# A Helical Minibinder Against a DUF3224 Protein

The starting design is a helical minibinder of 77 residues with no reliably predicted position on its target, a DUF3224 domain-containing protein from a Chloroflexota bacterium. All structures and binding outcomes here come from a prediction model, not from measurement.

Target sequence: MLGEMIGEFHGKSTGMRVLPGDDYRYVKIEISYMSQGTLLGEPAQDMGTLETFERLPGQTYGSGQGMLFGAGGGVIYNQHGIGTMSGEGMSSHVMFSAACQAPTDGPLARLNSILIVGEQDIDAEGNITTRLYEWK

Starting design: MSELLFRVFGFQVKKYQKGEGTPEERAERLRQLKRLVAAAASGEDARELVRRVRRMVKNPPPEVLEAMEEGLEVAES

Structure prediction before any mutation:
């Protein structure tokens, strides 16, 4: 069950690269991104990098790492998710989970003890809207 | 598999044609276009990728065509 929304971000990809493949069964794409929004009610910026590949027709698996910056300090996170490609261009919907390493005190400290789940909608031009929730 | 490559390739071509980015970023897009074609599972897959993109994109710039051809040479080698 999803808890309350704890963050909302708007951003875009900042780079895409083909990674050197170890296995020709899958081509991996590295995607960098930047977003700005809110985290626990405060302004925040997000930047990260993920690797993705098409694991099933029309469906991607992705995993990555990023950082969130805000008034309460910096947060490092790891994420894993599944994307469903649809429509034209980069259009897709992503569902993911994330685990954080946050400051040990202050308003962000509770992020160390929760699992985040989220949704991303990506439009044809690669604009990203992300919603974060606490897993409950 | 080829759907992800096609979408990423189309996205990169679209960004290049719009003139987005610094000169360095635009040069990197061309390198990535070559790599995307070269990353196809076979020469046949690379040719199909290029055919799909050419149907989607009207009047691609010469440097985009060159990047695709260079990628095909790698994929077919």

Each mutant is made from, and compared with, the best design so far, called the reference. Substitutions are always in the binder.

## 1. G10L and E28D

G10L adds a side chain to helix 1, and E28D shortens an acidic one in helix 2. Neither original residue has contacts that can be assigned. The pair is predicted to improve binding and becomes the reference. D28 forms a salt bridge with target R17, while L10 finds no consistent partner. The charge pair may help position the binder, and leucine may steady the helix; their contributions cannot be separated.

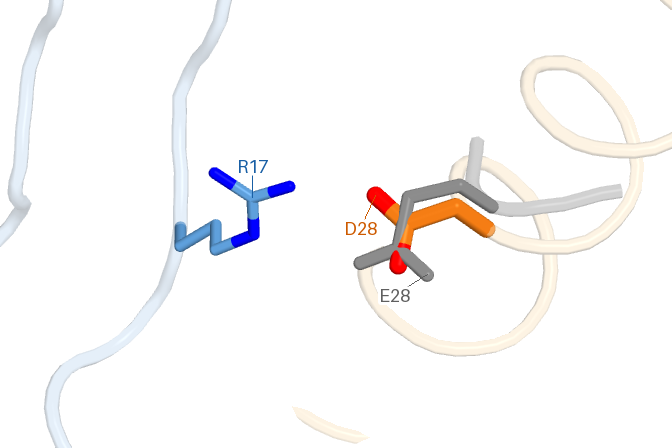
E28D beside target R17, with the old side chain in gray, the new one in orange and target residues in blue. In every panel, a dashed line is a polar contact in that particular model; some don't hold up in repeat predictions, and the text doesn't count them.

## 2. D28S and A39G

In helix 2, D28S removes the charge paired with target R17, and A39G removes a methyl group resting on target V27. Binding is predicted to be impaired, so the reference stands. The binder can no longer be placed with confidence. Losing either contact, or gaining a flexible glycine, could be responsible.

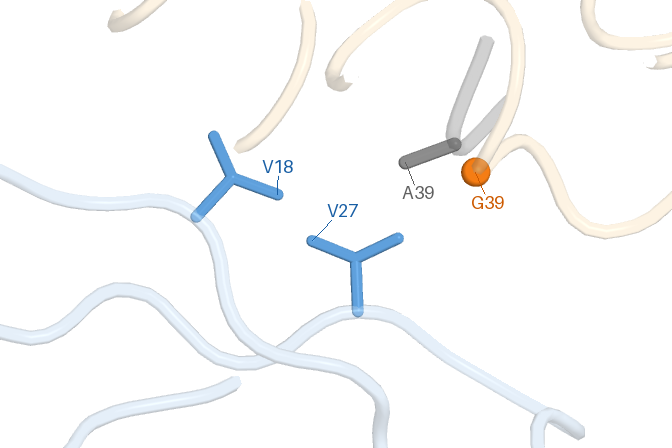
A39G with target V18 and V27.

## 3. K58P

K58P replaces a loop lysine that has no lasting contact with the target. The substitution is predicted to be harmless but brings no gain and is not kept. Proline also stays off the interface, and the loop apparently tolerates its restricted backbone.

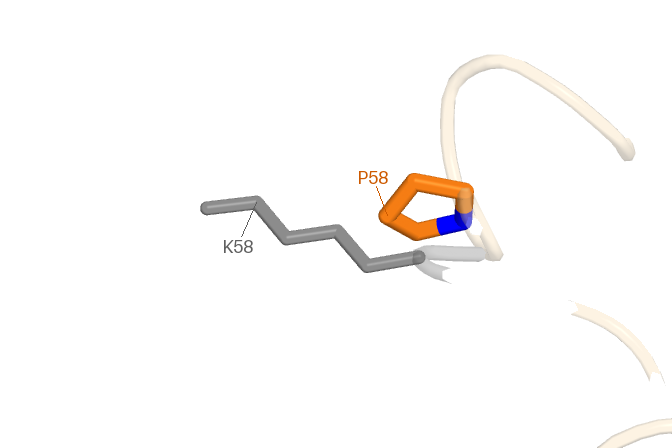
K58P, with no target residue near enough to draw.

## 4. Q12N and L49M

Q12N shortens a helix 1 amide that hydrogen-bonds to the backbone of target M16; L49M alters a helix 3 residue outside the interface. Together they are predicted to be helpful, and both are carried forward. N12 keeps the bond, and M49 remains unengaged. Binder R7 trades its bond to the target's G87 backbone for one to the M90 backbone, and binder F11 reaches target S13, while binder D28 and Q32 lose target R17. The shorter amide may reseat helix 1, though an internal effect of M49 is also possible.

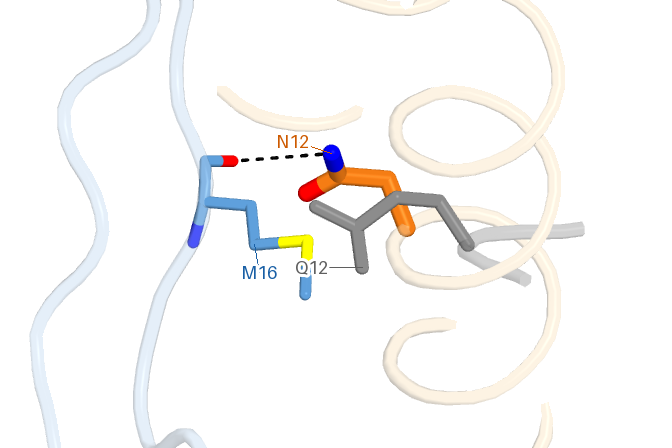
Q12N next to target M16.

## 5. F11Y and K15S

In helix 1, F11Y adds a hydroxyl to a ring lying along target S13 through M16, and K15S shortens a lysine that grazes target T14. Predicted binding is essentially unchanged, and neither is adopted. Y11 covers most of the same strand and hydrogen-bonds to the backbone of target S13 and G15; binder S15 has no regular partner. Either flat ring seems to suit the surface over the target's glycine.

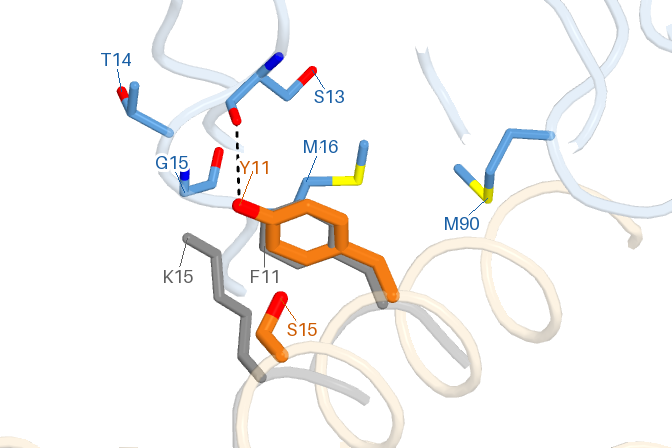
F11Y and K15S with target S13, T14, G15, M16 and M90.

## 6. F9L

F9L exchanges an aromatic side chain for an aliphatic one at a helix 1 position without persistent target contact. It is predicted to be harmless, and the reference is retained. L9 does not engage the target either, which probably explains the tolerance.

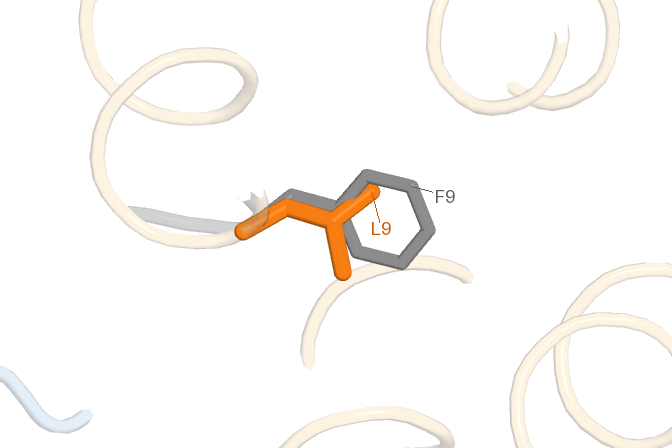
F9L, with no target residue within drawing distance.

## 7. V13A and L33I

V13A in helix 1 and L33I in helix 2 change nonpolar residues that make no regular contact with the target. This mutant is predicted to improve binding and becomes the reference. Neither new residue joins the interface, but binder Q32 again lies against target R17. The helices may fit together differently, although the contacts offer little explanation.

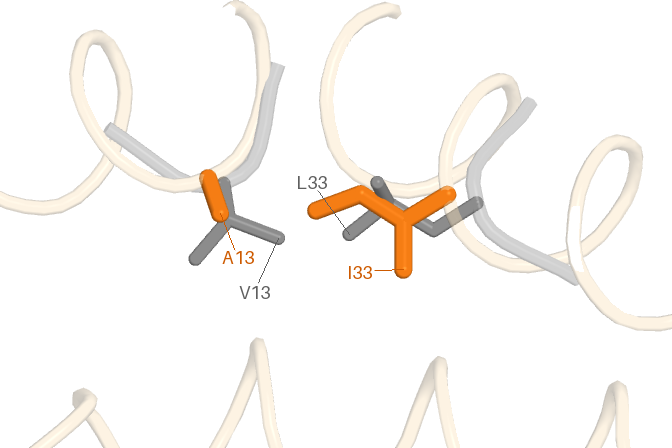
V13A and L33I, with no target residue close enough to show.

## 8. L36A

L36A trims a helix 2 leucine that rests against target V18. This single substitution is predicted to improve binding greatly and is carried forward. A36 only brushes the valine, so the gain comes with less contact at this position. Leucine probably props the helix away from the target, whereas alanine, small and favorable in helices, may let the surrounding interface settle.

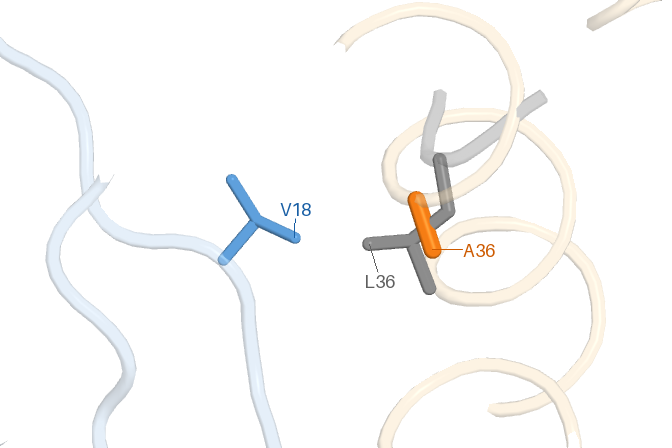
L36A facing target V18.

## 9. L4R and K58R

L4R replaces a helix 1 leucine nestled among target I29, T52, F53, E54, T60 and M85; K58R changes the unengaged loop lysine. The pair is predicted to be very harmful and is discarded. R4 keeps most of those neighbors and hydrogen-bonds to target V27 and T52, but binder S2 and E3 lose their bonds to target E54. Since position 58 tolerates proline, the likelier cause is a long, charged side chain in a partly hydrophobic pocket.

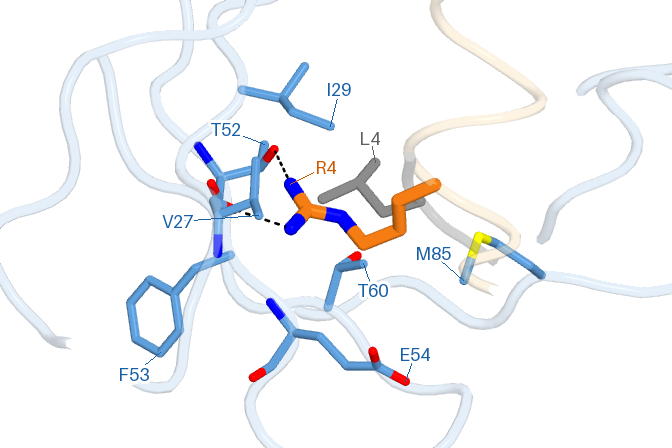
L4R among target V27, I29, T52, F53, E54, T60 and M85.

## 10. L4G and R35A

L4G removes the side chain from that pocket. R35A shortens a helix 2 arginine that touches target V18 and lies near the like charge of target R17. Binding is predicted to be severely impaired, and neither is kept. G4 retains only its backbone bond to target E54, A35 disengages, and binder R7 loses bonds to target S86 and G89. The emptied pocket plausibly outweighs any relief from charge repulsion, though R35A may carry its own cost.

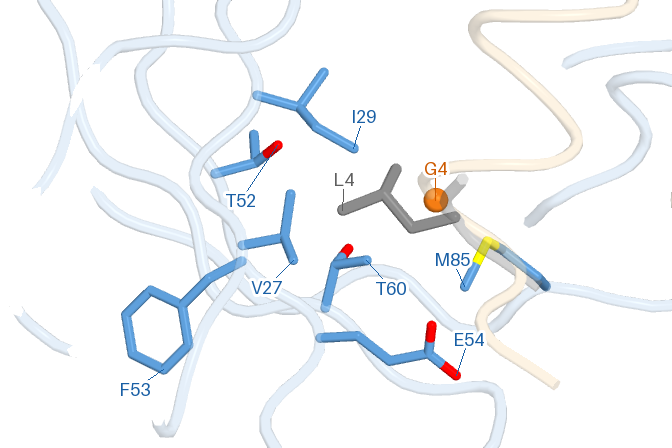
L4G with target V27, I29, T52, F53, E54, T60 and M85.

## 11. L5Y and Q32N

L5Y enlarges a helix 1 residue that skims target V27 and I29. Q32N shortens a helix 2 amide that leans on target R17 and hydrogen-bonds to the backbone of target V18. The mutant is predicted to be harmful and is set aside. Yet N32 preserves both interactions, and Y5 meets target V27 and bonds to its backbone. These contacts do not explain the loss.

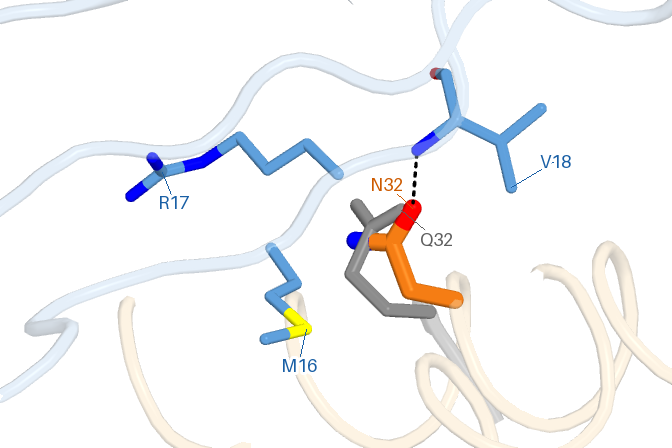
Q32N beside target M16, R17 and V18.

## 12. E3A and L4H

E3A removes a helix 1 glutamate that touches target M85, and L4H puts a polar ring in the leucine pocket. Both original residues bond to target E54 through their backbones. The combination is predicted to impair binding sharply, leaving the reference in place. Most local contacts survive, and H4 hydrogen-bonds to target T52, but it loses target M85, and binder R7 loses bonds to target S86, G89 and M90. Histidine may fit poorly enough to shift the helix, although E3A could contribute.

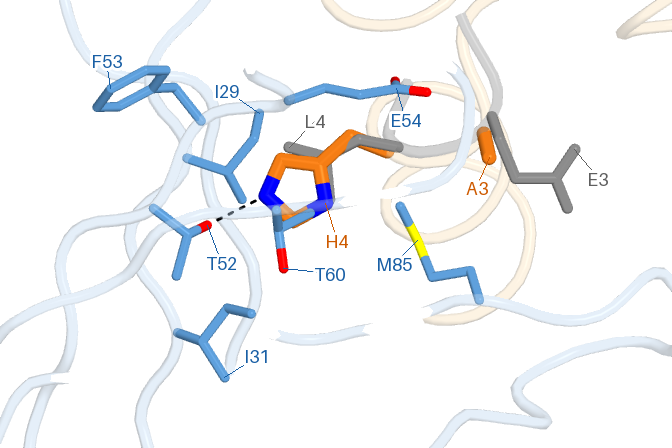
E3A and L4H with target I29, I31, T52, F53, E54, T60 and M85.

## 13. R7F

R7F replaces a helix 1 arginine that lies against target M85 and M90 and hydrogen-bonds to target S92 and the backbone of target S86, G89, M90 and S91. The substitution is predicted to be harmful and is dropped. F7 keeps the methionine contacts but none of the bonds. This target loop appears to favor arginine's combination of a nonpolar stem and a tip that donates hydrogen bonds.

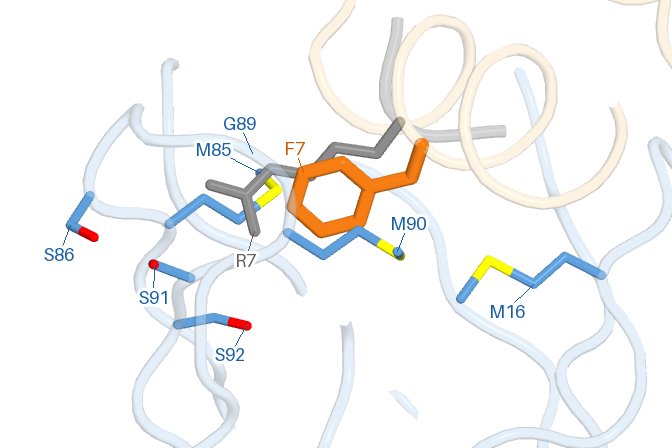
R7F with target M16, M85, S86, G89, M90, S91 and S92.

## 14. R29K

R29K conserves the positive charge of a helix 2 residue in glancing contact with target T14. The predicted effect on binding is neutral, and the reference stays. K29 loses even that contact, suggesting that it contributes little.

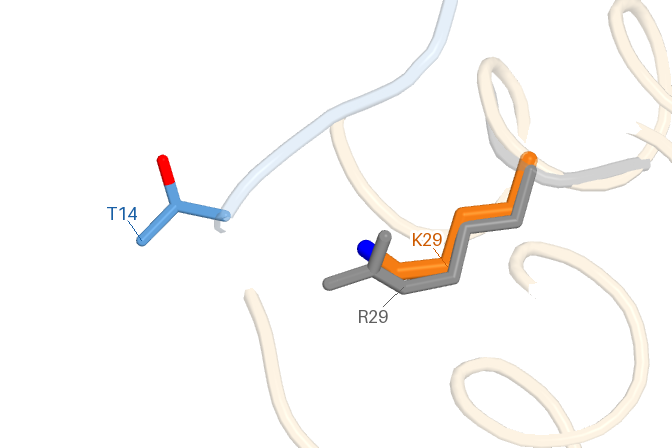
R29K near target T14.

## 15. E3F and L10A

In helix 1, E3F places a ring where glutamate meets target E54 and M85, and L10A trims a leucine that now rests on target G89. Predicted to be strongly harmful, the pair is not retained. F3 keeps the glutamate's contacts, and A10 merely grazes target M90. Binder L4 loses its packing against target E54 and M85, and binder R7 its bond to target S86. Either substitution might unseat these neighbors.

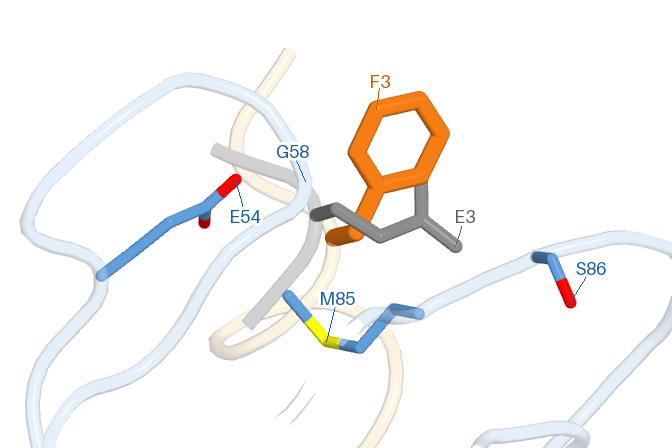
E3F with target E54, G58, M85 and S86.

## 16. Q32E

Q32E turns the helix 2 amide beside target R17 and V18 into an acid of similar shape. It is predicted to impair binding and is not adopted. E32 keeps the same contacts, but the salt bridge between binder D28 and target R17, present again in the reference, disappears. A second negative charge one turn from D28 may disturb that pairing without replacing it.

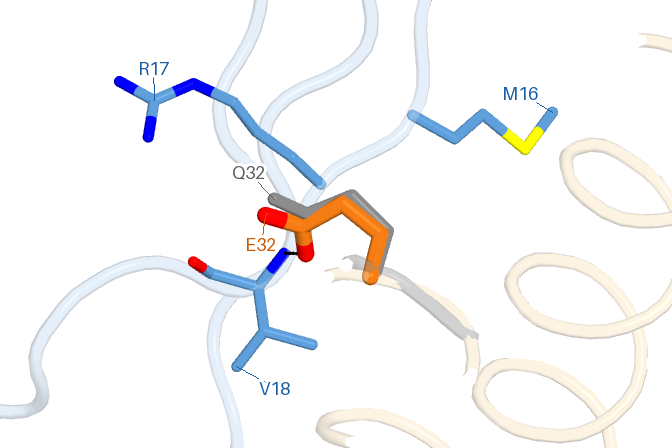
Q32E alongside target M16, R17 and V18.

## 17. V8W

V8W puts the largest side chain where a helix 1 valine fits against target M16 and I29. Binding is predicted to be greatly impaired, so valine stays. The mutant has no dependable placement on the target, probably because the indole cannot fit between the helix and the strands.

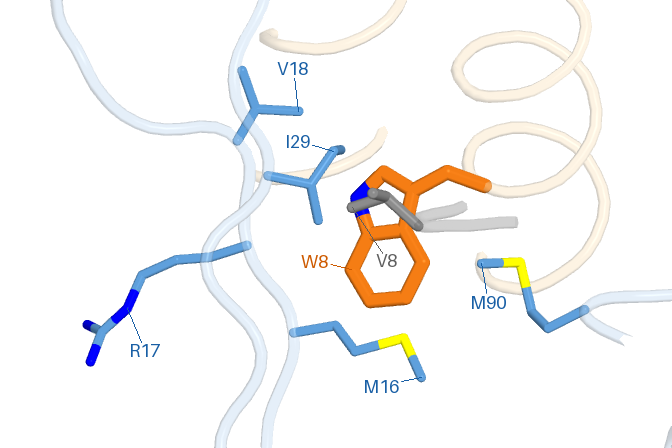
V8W with target M16, R17, V18, I29 and M90.

## 18. F11M and A36L

F11M replaces the helix 1 ring covering target S13 through M16, and A36L restores leucine where the helix 2 alanine brushes target V18. This mutant is predicted to be very harmful and is discarded. M11 touches target M16 and M90, leaving the rest of the strand, and L36 again presses on target V18. Reversing the large gain of mutant 8 could suffice, so the cost of losing the ring is uncertain.

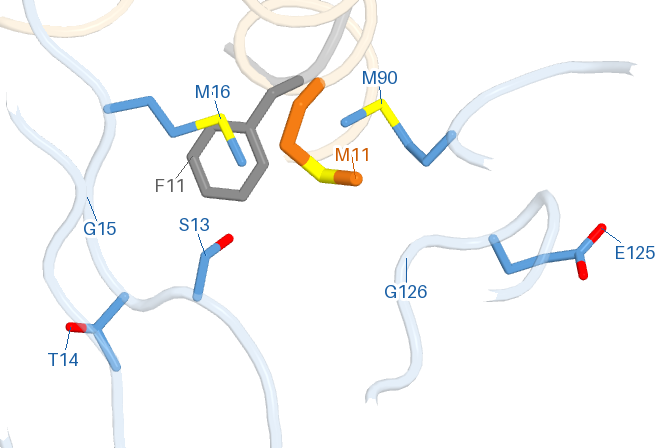
F11M with target S13 through M16, M90, E125 and G126.

## 19. L4Y and K15D

In helix 1, L4Y introduces a phenol into the leucine pocket, and K15D reverses the charge of a residue now skimming target S13. The pair is predicted to impair binding severely and is not kept. Y4 retains leucine's contacts, reaches target M16 and hydrogen-bonds to target T52. D15 has no stable partner, while binder K14 gains a salt bridge with target E125. The contacts alone do not explain the loss; strain from the larger ring is plausible, but K15D cannot be excluded.

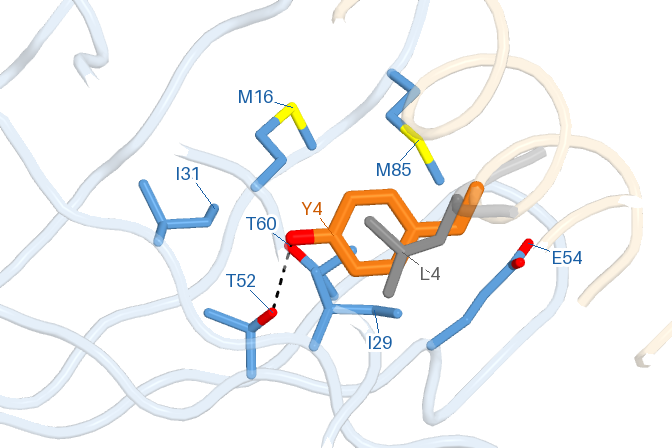
L4Y among target M16, I29, I31, T52, E54, T60 and M85.

## The final design

The best design is mutant 8, carrying G10L, Q12N, V13A, E28D, L33I, L36A and L49M. It is predicted to bind far better than the starting design, with a confidently modelled interface.

Final sequence: MSELLFRVFLFNAKKYQKGEGTPEERADRLRQIKRAVAAAASGEDAREMVRRVRRMVKNPPPEVLEAMEEGLEVAES

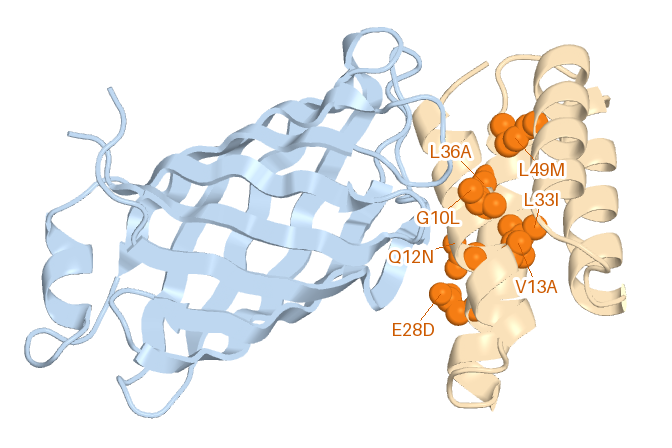
The final complex, with the target in pale blue, the binder in pale orange and side chains that differ from the start as orange spheres.

## What this target wants from a binder

The predictions favor an interface carried mainly by helix 1. Binder L4 fills the pocket around target I29, F53 and M85, while binder S2 and the backbones of E3 and L4 hydrogen-bond to target E54. Arginine at position 7 engages the target from M85 to S92, and a compact valine at 8 fits against target M16 and I29. L10 rests on target G89, a flat ring at 11 covers target S13 through M16, and an amide at 12 bonds to that strand's backbone.

On helix 2, they favor aspartate at 28 and neutral glutamine at 32 beside target R17, with alanines at 36 and 39 facing target V18 and V27. The small residue at 36 is the only gain traced to a single substitution.

The predictions argue against bulk at 8 or 36, an acid at 32, and loss of hydrogen-bond donors at 7. They also disfavor arginine, glycine, histidine and tyrosine at 4, although each appears only alongside another substitution. Overall, predicted binding seems to reward side chains that fit the available space more than those that simply add contacts.